Our target is a ParB/Sulfiredoxin domain-containing protein from the TACK group: MTVFVLEILLLDISNLLSHENVVKDRVASLSSRILRDGFIKKAIAVDKSSFVVLDGHHRVEAARKIGLRRIPAIVLDYSSERVIVTPYNIRKEDVIRAALEGKRFPPKTTRHMISLEGHLFHISRIEPDVRLDIKALR

We start from an 86-residue minibinder: MDELDDDDDDDEAYLADFELIAEAPSRLILEVSEDGGSARVEIRPDPDGITIEFYRDPNVGGSPDVILRFFQLAWARAERFIRRRR

Here is the predicted structure of the unmutated complex.
């Protein structure tokens, strides 16, 4: 019996759709750190059907800024009841629509959670430490 | 016993918590056990990524934190398995 399935892929950054704006200073500091380290530490989270970014917007923009083509991502079914967006006044439909229409939310508007055996965790808890060399992501 | 450092091989000490169930070019099956629970993990490489299937009997016990810990361990093993096959 499968408890859950996790897919981890290298995705083309050009195919990703952001639903939330980023903080420019944080993008700058993160891009500098990635260049210094020579690798991206953690995968982002993305919806399987729409390629909307669920978590990791700053990592996406930092990767784009330093010229990477691909980024490691966990690929989830956003329609699943296991994936929860907060605050509760924001619906998954609103997140998808914002991304598709290019009308991104302000930074820090949404938080995505994953439900595992009745417990809620921030979705970053299932983003693996991939430590991928940026040369492999160009 | 003359042990040479293979530049491509890492220390297998990180795998002490895993029991190897099956290993083939297309998949790796492990059993992970700790106090309070166990899980079976199947790792399948494909051209564009990796699929990790986590399955356990919820009636065996263990906390959700065990699932998260097993996932991190499974990922470390999956990365090593795929690196050796490519």
């Amino acid at each position: 019996m499968t408890v859950f399935v996790l897919e981890i892929l290298l995705l083309d950054i050009s195919n990703l759709l952001s639903h939330e704006n980023v903080v420019k200073d944080r993008v700058a500091s993160l891009s500098s750190r990635i260049l210094r380290d020579g690798f991206i530490k953690k995968a982002i989270a993305v919806d399987k059907s729409s390629f909307v970014v669920l978590d990791g917007h700053h990592r996406v923009e930092a990767a784009r800024k330093i010229g990477l083509r691909r980024i490691p991502a966990i690929v989830l079914d956003y329609s699943s009841e296991r994936v929860i967006v907060t605050p509760y006044n924001i619906r998954k439909e609103d997140v998808i629509r914002a991304a598709l229409e290019g009308k991104r939310f302000p930074p820090k508007t949404t938080r995505h959670m994953i439900s595992l055996e009745g417990h809620l965790f921030h979705i970053s808890r299932i983003e693996p430490d991939v430590r991928l060399d940026i040369k492999a992501l160009r | 016993m003359d042990e040479l450092d293979d530049d491509d091989d890492d220390d297998e000490a990180y795998l002490a918590d895993f029991e190897l169930i099956a290993e083939a070019p297309s998949r790796l099956i492990l059993e992970v056990s700790e106090d309070g629970g166990s899980a079976r993990v199947e790792i399948r490489p494909d051209p564009d990524g990796i699929t990790i299937e986590f399955y356990r009997d919820p009636n065996v016990g263990g906390s959700p934190d065990v699932i998260l810990r097993f996932f991190q361990l499974a990922w470390a093993r999956a990365e090593r398995f795929i690196r050796r096959r490519r």

Let's look at how it sits. The binder's fourth strand pairs with a target strand, making backbone hydrogen bonds to Phe4, Leu6 and Ile8. The binder's second helix and the loop before it lie against target residues between Leu116 and Val130. Every structure and binding effect here is a computed prediction, so none should be taken as an experimental result.

## Position 71, in the second helix

The predicted outcome of F71V for engagement of the target is an improvement. Phenylalanine rests against the target's Leu6, Ile126 and Pro128, while valine keeps Leu6 and Ile126. Elsewhere, binder Pro64 picks up target Leu116 and Glu117, so perhaps the smaller side chain lets the binder settle closer. This mutant becomes our baseline, the design to beat.

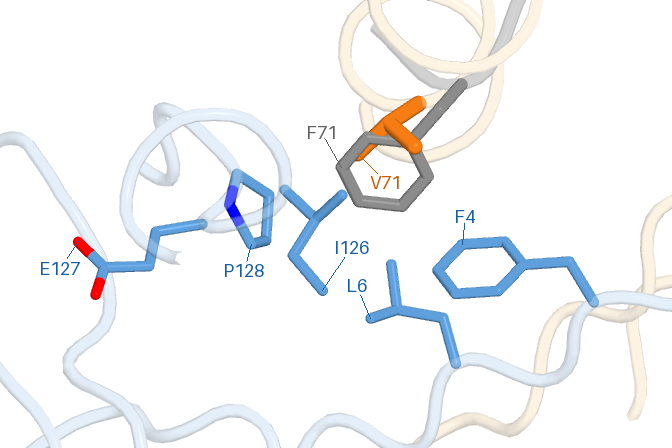
F71V beside target Leu6, Ile126 and Pro128, with the old side chain gray, the new one orange and target residues blue. In every panel, a dashed line is a polar contact in that particular model; a bond that most other predictions lack is treated as absent in the text.

## Position 52, in the fourth strand

In our computational screen, I52V is predicted to strengthen binding. Valine keeps the backbone hydrogen bond to target Leu6 but gives up target Ile8, which binder Ile50 now leans on. Binder Gln72 also gains a hydrogen bond to target Lys42. Trimming a carbon may give the neighbors room to fit, and we carry the change forward.

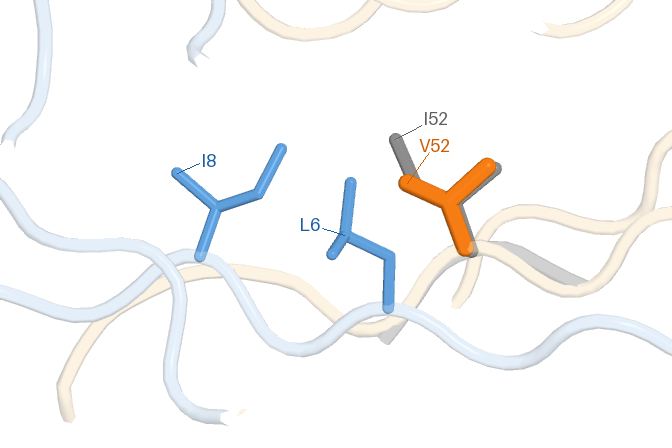
I52V beside target Leu6 and Ile8.

## Position 68, in the second helix

The modelled interaction of the L68K mutant loses a great deal of strength against the baseline. Leucine nestles against target Phe121 and Arg125; with lysine, no reliable bound arrangement emerges. The likely cost is burying a positive charge next to an arginine. We keep leucine.

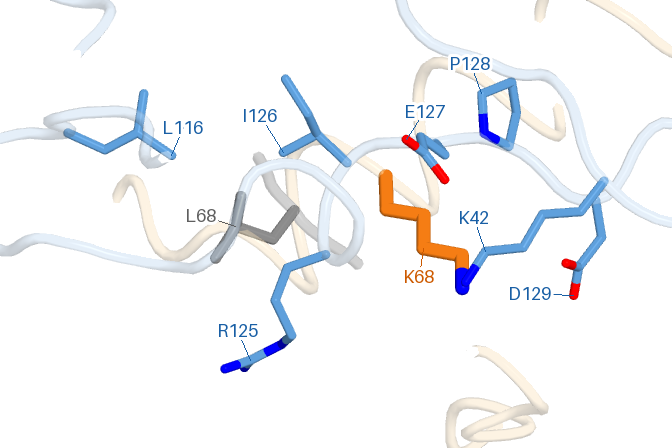
L68K among target Lys42, Leu116, Arg125 and Ile126.

## Position 58, after the fourth strand

P58G yields a binder expected to grip the target far less firmly than the baseline. Proline touches target Met1 and Glu117, whereas glycine makes no lasting contact. The binder shifts, and its Gln72 loses hydrogen bonds to target Lys42 and Arg125. Proline probably supplies both packing and stiffness, and it stays.

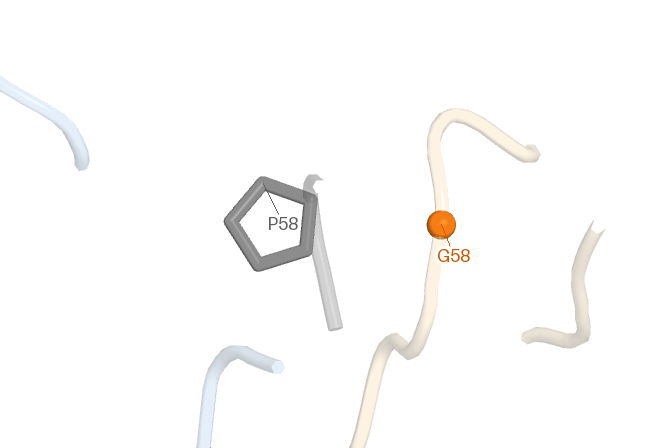
P58G, with the old binder laid onto the new pose and no target residue near enough to draw.

## Position 75, in the second helix

For W75H, the computed outcome is a large loss. Tryptophan covers target Ile8, Val130 and Leu132. Histidine trades Leu132 for Pro128 and a hydrogen bond to the target backbone at Asp129. That bond apparently cannot replace a broad ring on a hydrophobic patch, so we keep tryptophan.

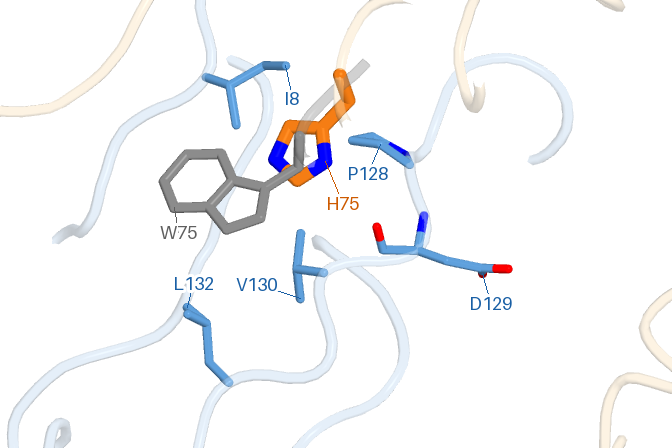
W75H among target Ile8, Pro128, Asp129, Val130 and Leu132.

## Position 74, in the second helix

Our screen predicts that A74N weakens binding sharply. Alanine only grazes target Ile8, yet the mutant cannot be placed on the target with confidence. That light contact explains little; asparagine may crowd the site or unsettle the helix. Alanine stays.

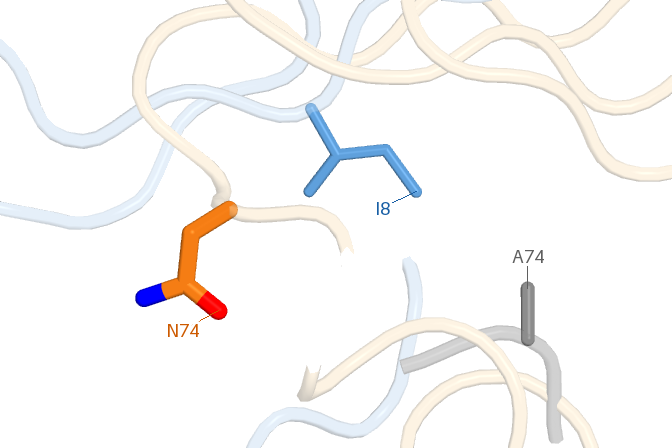
A74N near target Ile8, with the mutant laid onto the earlier design's pose.

## Position 5, near the amino terminus

The D5E mutant's predicted interaction keeps about the strength of the baseline. Neither side chain holds on to the target, and this loop keeps its negative charge. We leave the baseline alone.

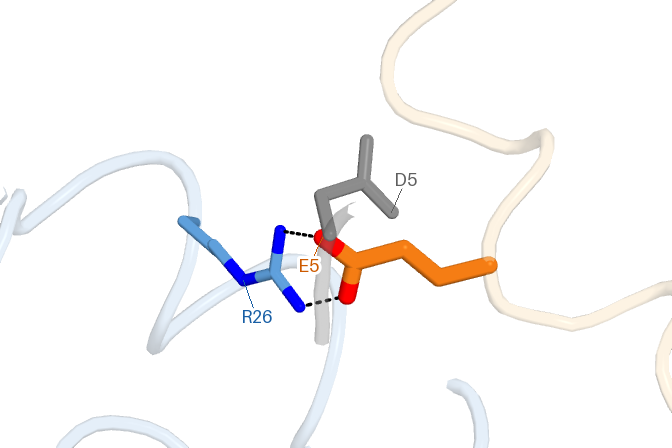
D5E and target Arg26, with the old binder laid onto the new pose.

## Position 10, in the first helix

D10R gives a binder modelled to grip about as firmly as the baseline. This time the charge reverses, but neither residue has a stable partner on the target, which is presumably why it matters so little. We don't take up the change.

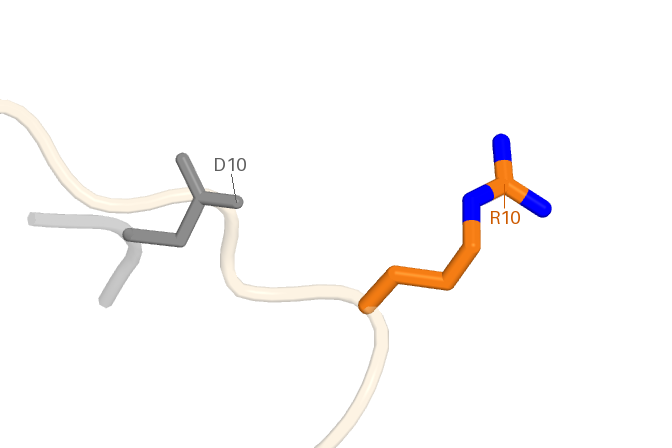
D10R, with the old binder laid onto the new pose and no target residue within drawing range.

## Position 50, in the fourth strand

The predicted outcome of I50V is a large loss of engagement. Both residues lie against target Ile8 and hydrogen-bond to its backbone, so the local contacts don't explain it. Farther off, binder Asp46 leaves target Leu9, and binder Gln72 loses its bonds to target Lys42 and Arg125, hinting at altered seating. The baseline stands.

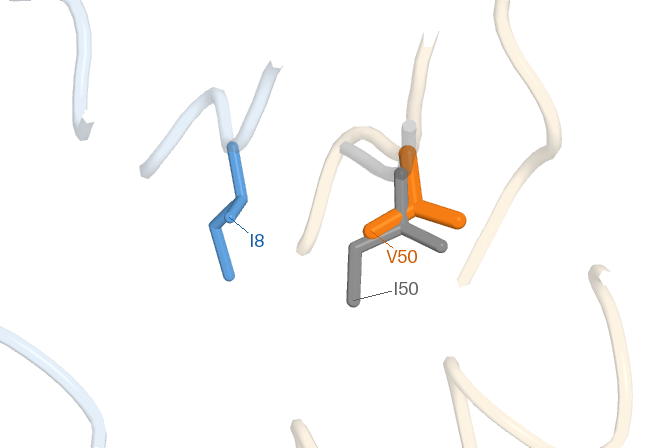
I50V beside target Ile8.

## Position 64, before the second helix

In the screen, P64D is predicted to weaken binding severely. Proline tucks against target Leu116, Glu117, His119 and Phe121, while aspartate leaves us without a convincing complex. A carboxylate probably suits neither the nonpolar side chains nor the nearby glutamate. We keep proline.

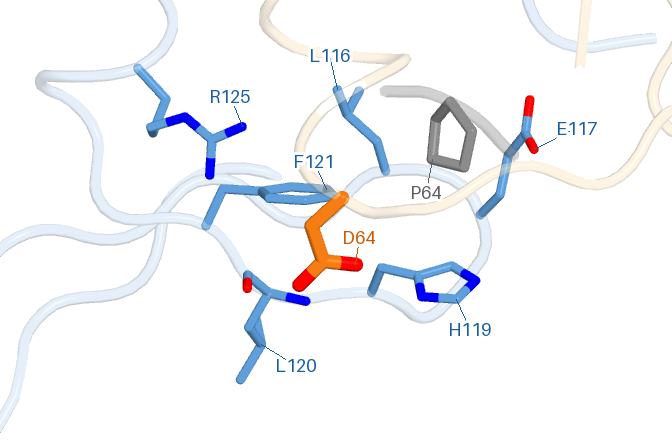
P64D near target Leu116, Glu117, His119 and Phe121, with the mutant laid onto the earlier design's pose.

## Position 56, in the fourth strand

The computed interaction of the R56N mutant falls far below the baseline. Arginine makes a salt bridge to target Glu117 and a backbone hydrogen bond to target Thr2. With asparagine, the binder's placement becomes uncertain, plausibly because a short, neutral side chain cannot form that bridge. Arginine stays.

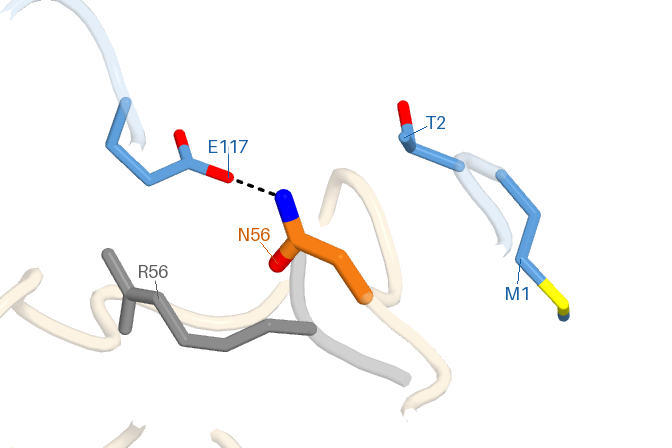
R56N with target Met1, Thr2 and Glu117.

## Position 55, in the fourth strand

Y55T yields a binder predicted to grip more firmly than the baseline. Tyrosine rests on target Val3, while threonine merely brushes Met1, Thr2 and Val3. But binder Glu53 now reaches target Val3, and binder Asp57 reaches target Met1. Threonine favors strands, and losing the ring may let these neighbors approach. This is our new baseline.

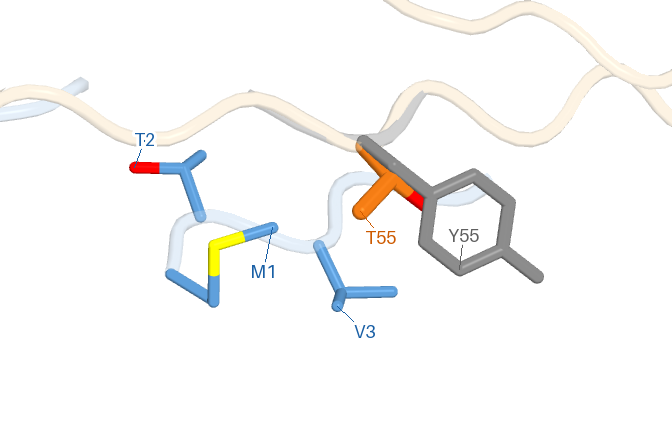
Y55T beside target Met1, Thr2 and Val3.

## Position 49, before the fourth strand

For G49H, the modelled outcome is a large loss. Glycine skims target Ile8 and Leu9. Histidine presses on Leu9, but binder Asp46 loses that same partner, and binder Arg56 and Pro58 lose their packing against target Glu117. The added bulk may disturb the fit, or the loop may need glycine's flexibility. We keep glycine.

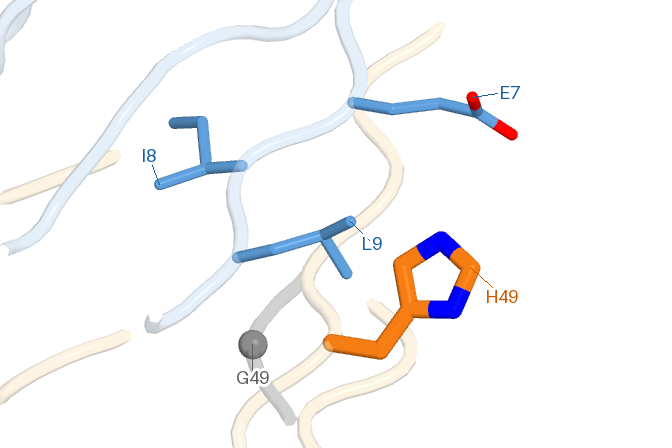
G49H beside target Glu7, Ile8 and Leu9.

## Position 50, with Thr55 present

On the updated baseline, I50V is predicted to weaken binding. Valine keeps the backbone bond to target Ile8 but now loses the packing there. As before, binder Asp46 parts from target Leu9, suggesting that isoleucine helps seat this end of the strand. Isoleucine stays.

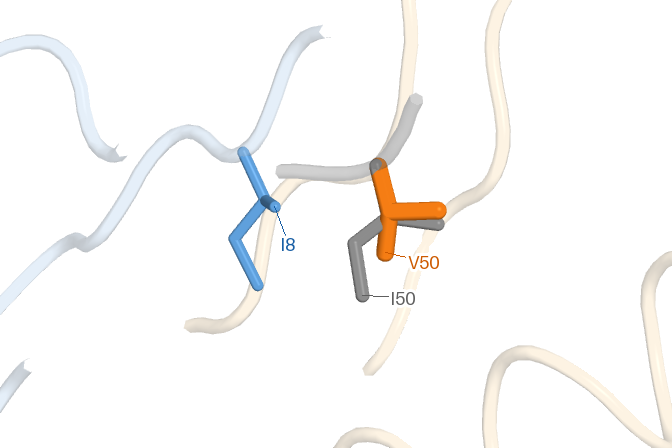
I50V next to target Ile8.

## Position 72, in the second helix

The Q72E mutant's predicted interaction loses much of the baseline's strength. Glutamine hydrogen-bonds to target Lys42 and to the target backbone at Arg125, Glu127 and Asp129. Glutamate makes only glancing contact with target Pro128 and Asp129. Its side chain has a similar shape but cannot donate hydrogen bonds, which probably undoes the network. We keep glutamine.

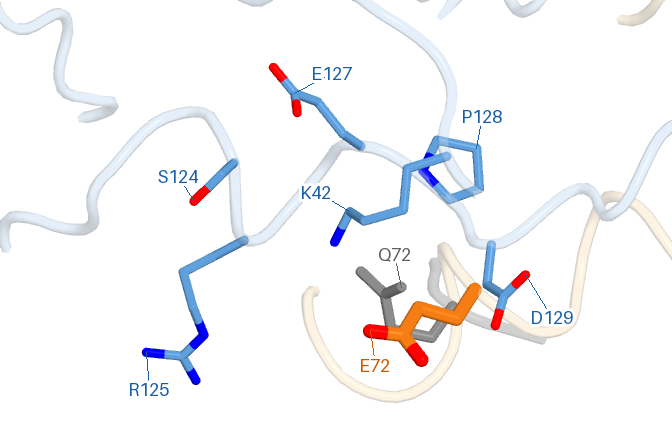
Q72E among target Lys42, Arg125, Glu127, Pro128 and Asp129.

## Position 62, before the second helix

G62L gives a binder expected to hold the target far less firmly than the baseline. Glycine has no persistent target contact, yet the mutant finds no trustworthy bound position. The contacts offer no explanation, though the loop may need a backbone shape that glycine adopts easily. Glycine stays.

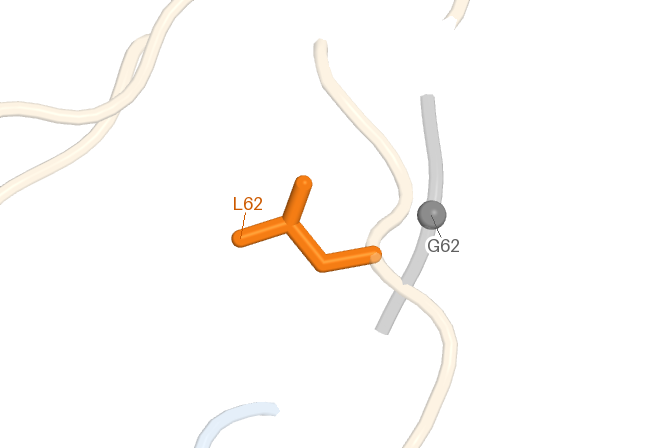
G62L, with no target residue close enough to draw.

## The resulting design

Our best design carries F71V, I52V and Y55T, and is predicted to bind far better than the start, with a confidently modelled interface: MDELDDDDDDDEAYLADFELIAEAPSRLILEVSEDGGSARVEIRPDPDGITVEFTRDPNVGGSPDVILRFVQLAWARAERFIRRRR

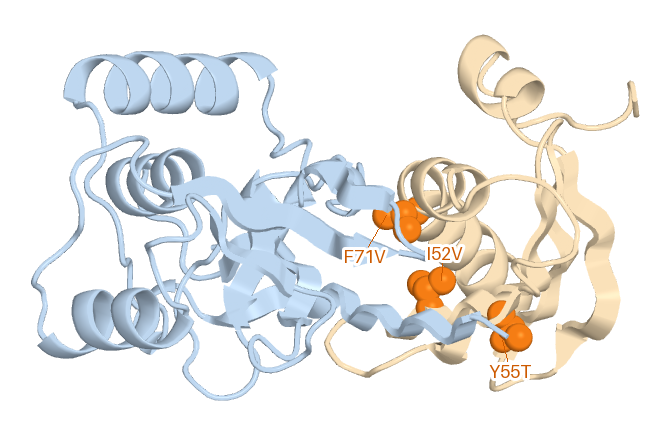
The whole final complex, with the target pale blue, the binder pale orange and the side chains changed by F71V, I52V and Y55T as orange spheres.

So what does this target want? The predictions favor a paired strand, with binder Asp48, Ile50, Val52, Phe54 and Arg56 bonding to the target's backbone, and arginine's long, positive side chain reaching target Glu117. Alongside it, they favor nonpolar packing from binder Pro58, Pro64 and Leu68, a large aromatic ring at Trp75, and an amide at Gln72 that can both donate and accept hydrogen bonds.

Smaller, beta-branched side chains are favored at binder positions 52, 55 and 71, but position 50 prefers the full isoleucine. Finally, the predictions argue against putting aspartate at 64, lysine at 68 or glutamate at 72, and against adding bulk at the binder's Gly49, Gly62 and Ala74, even though these small residues make little or no contact themselves.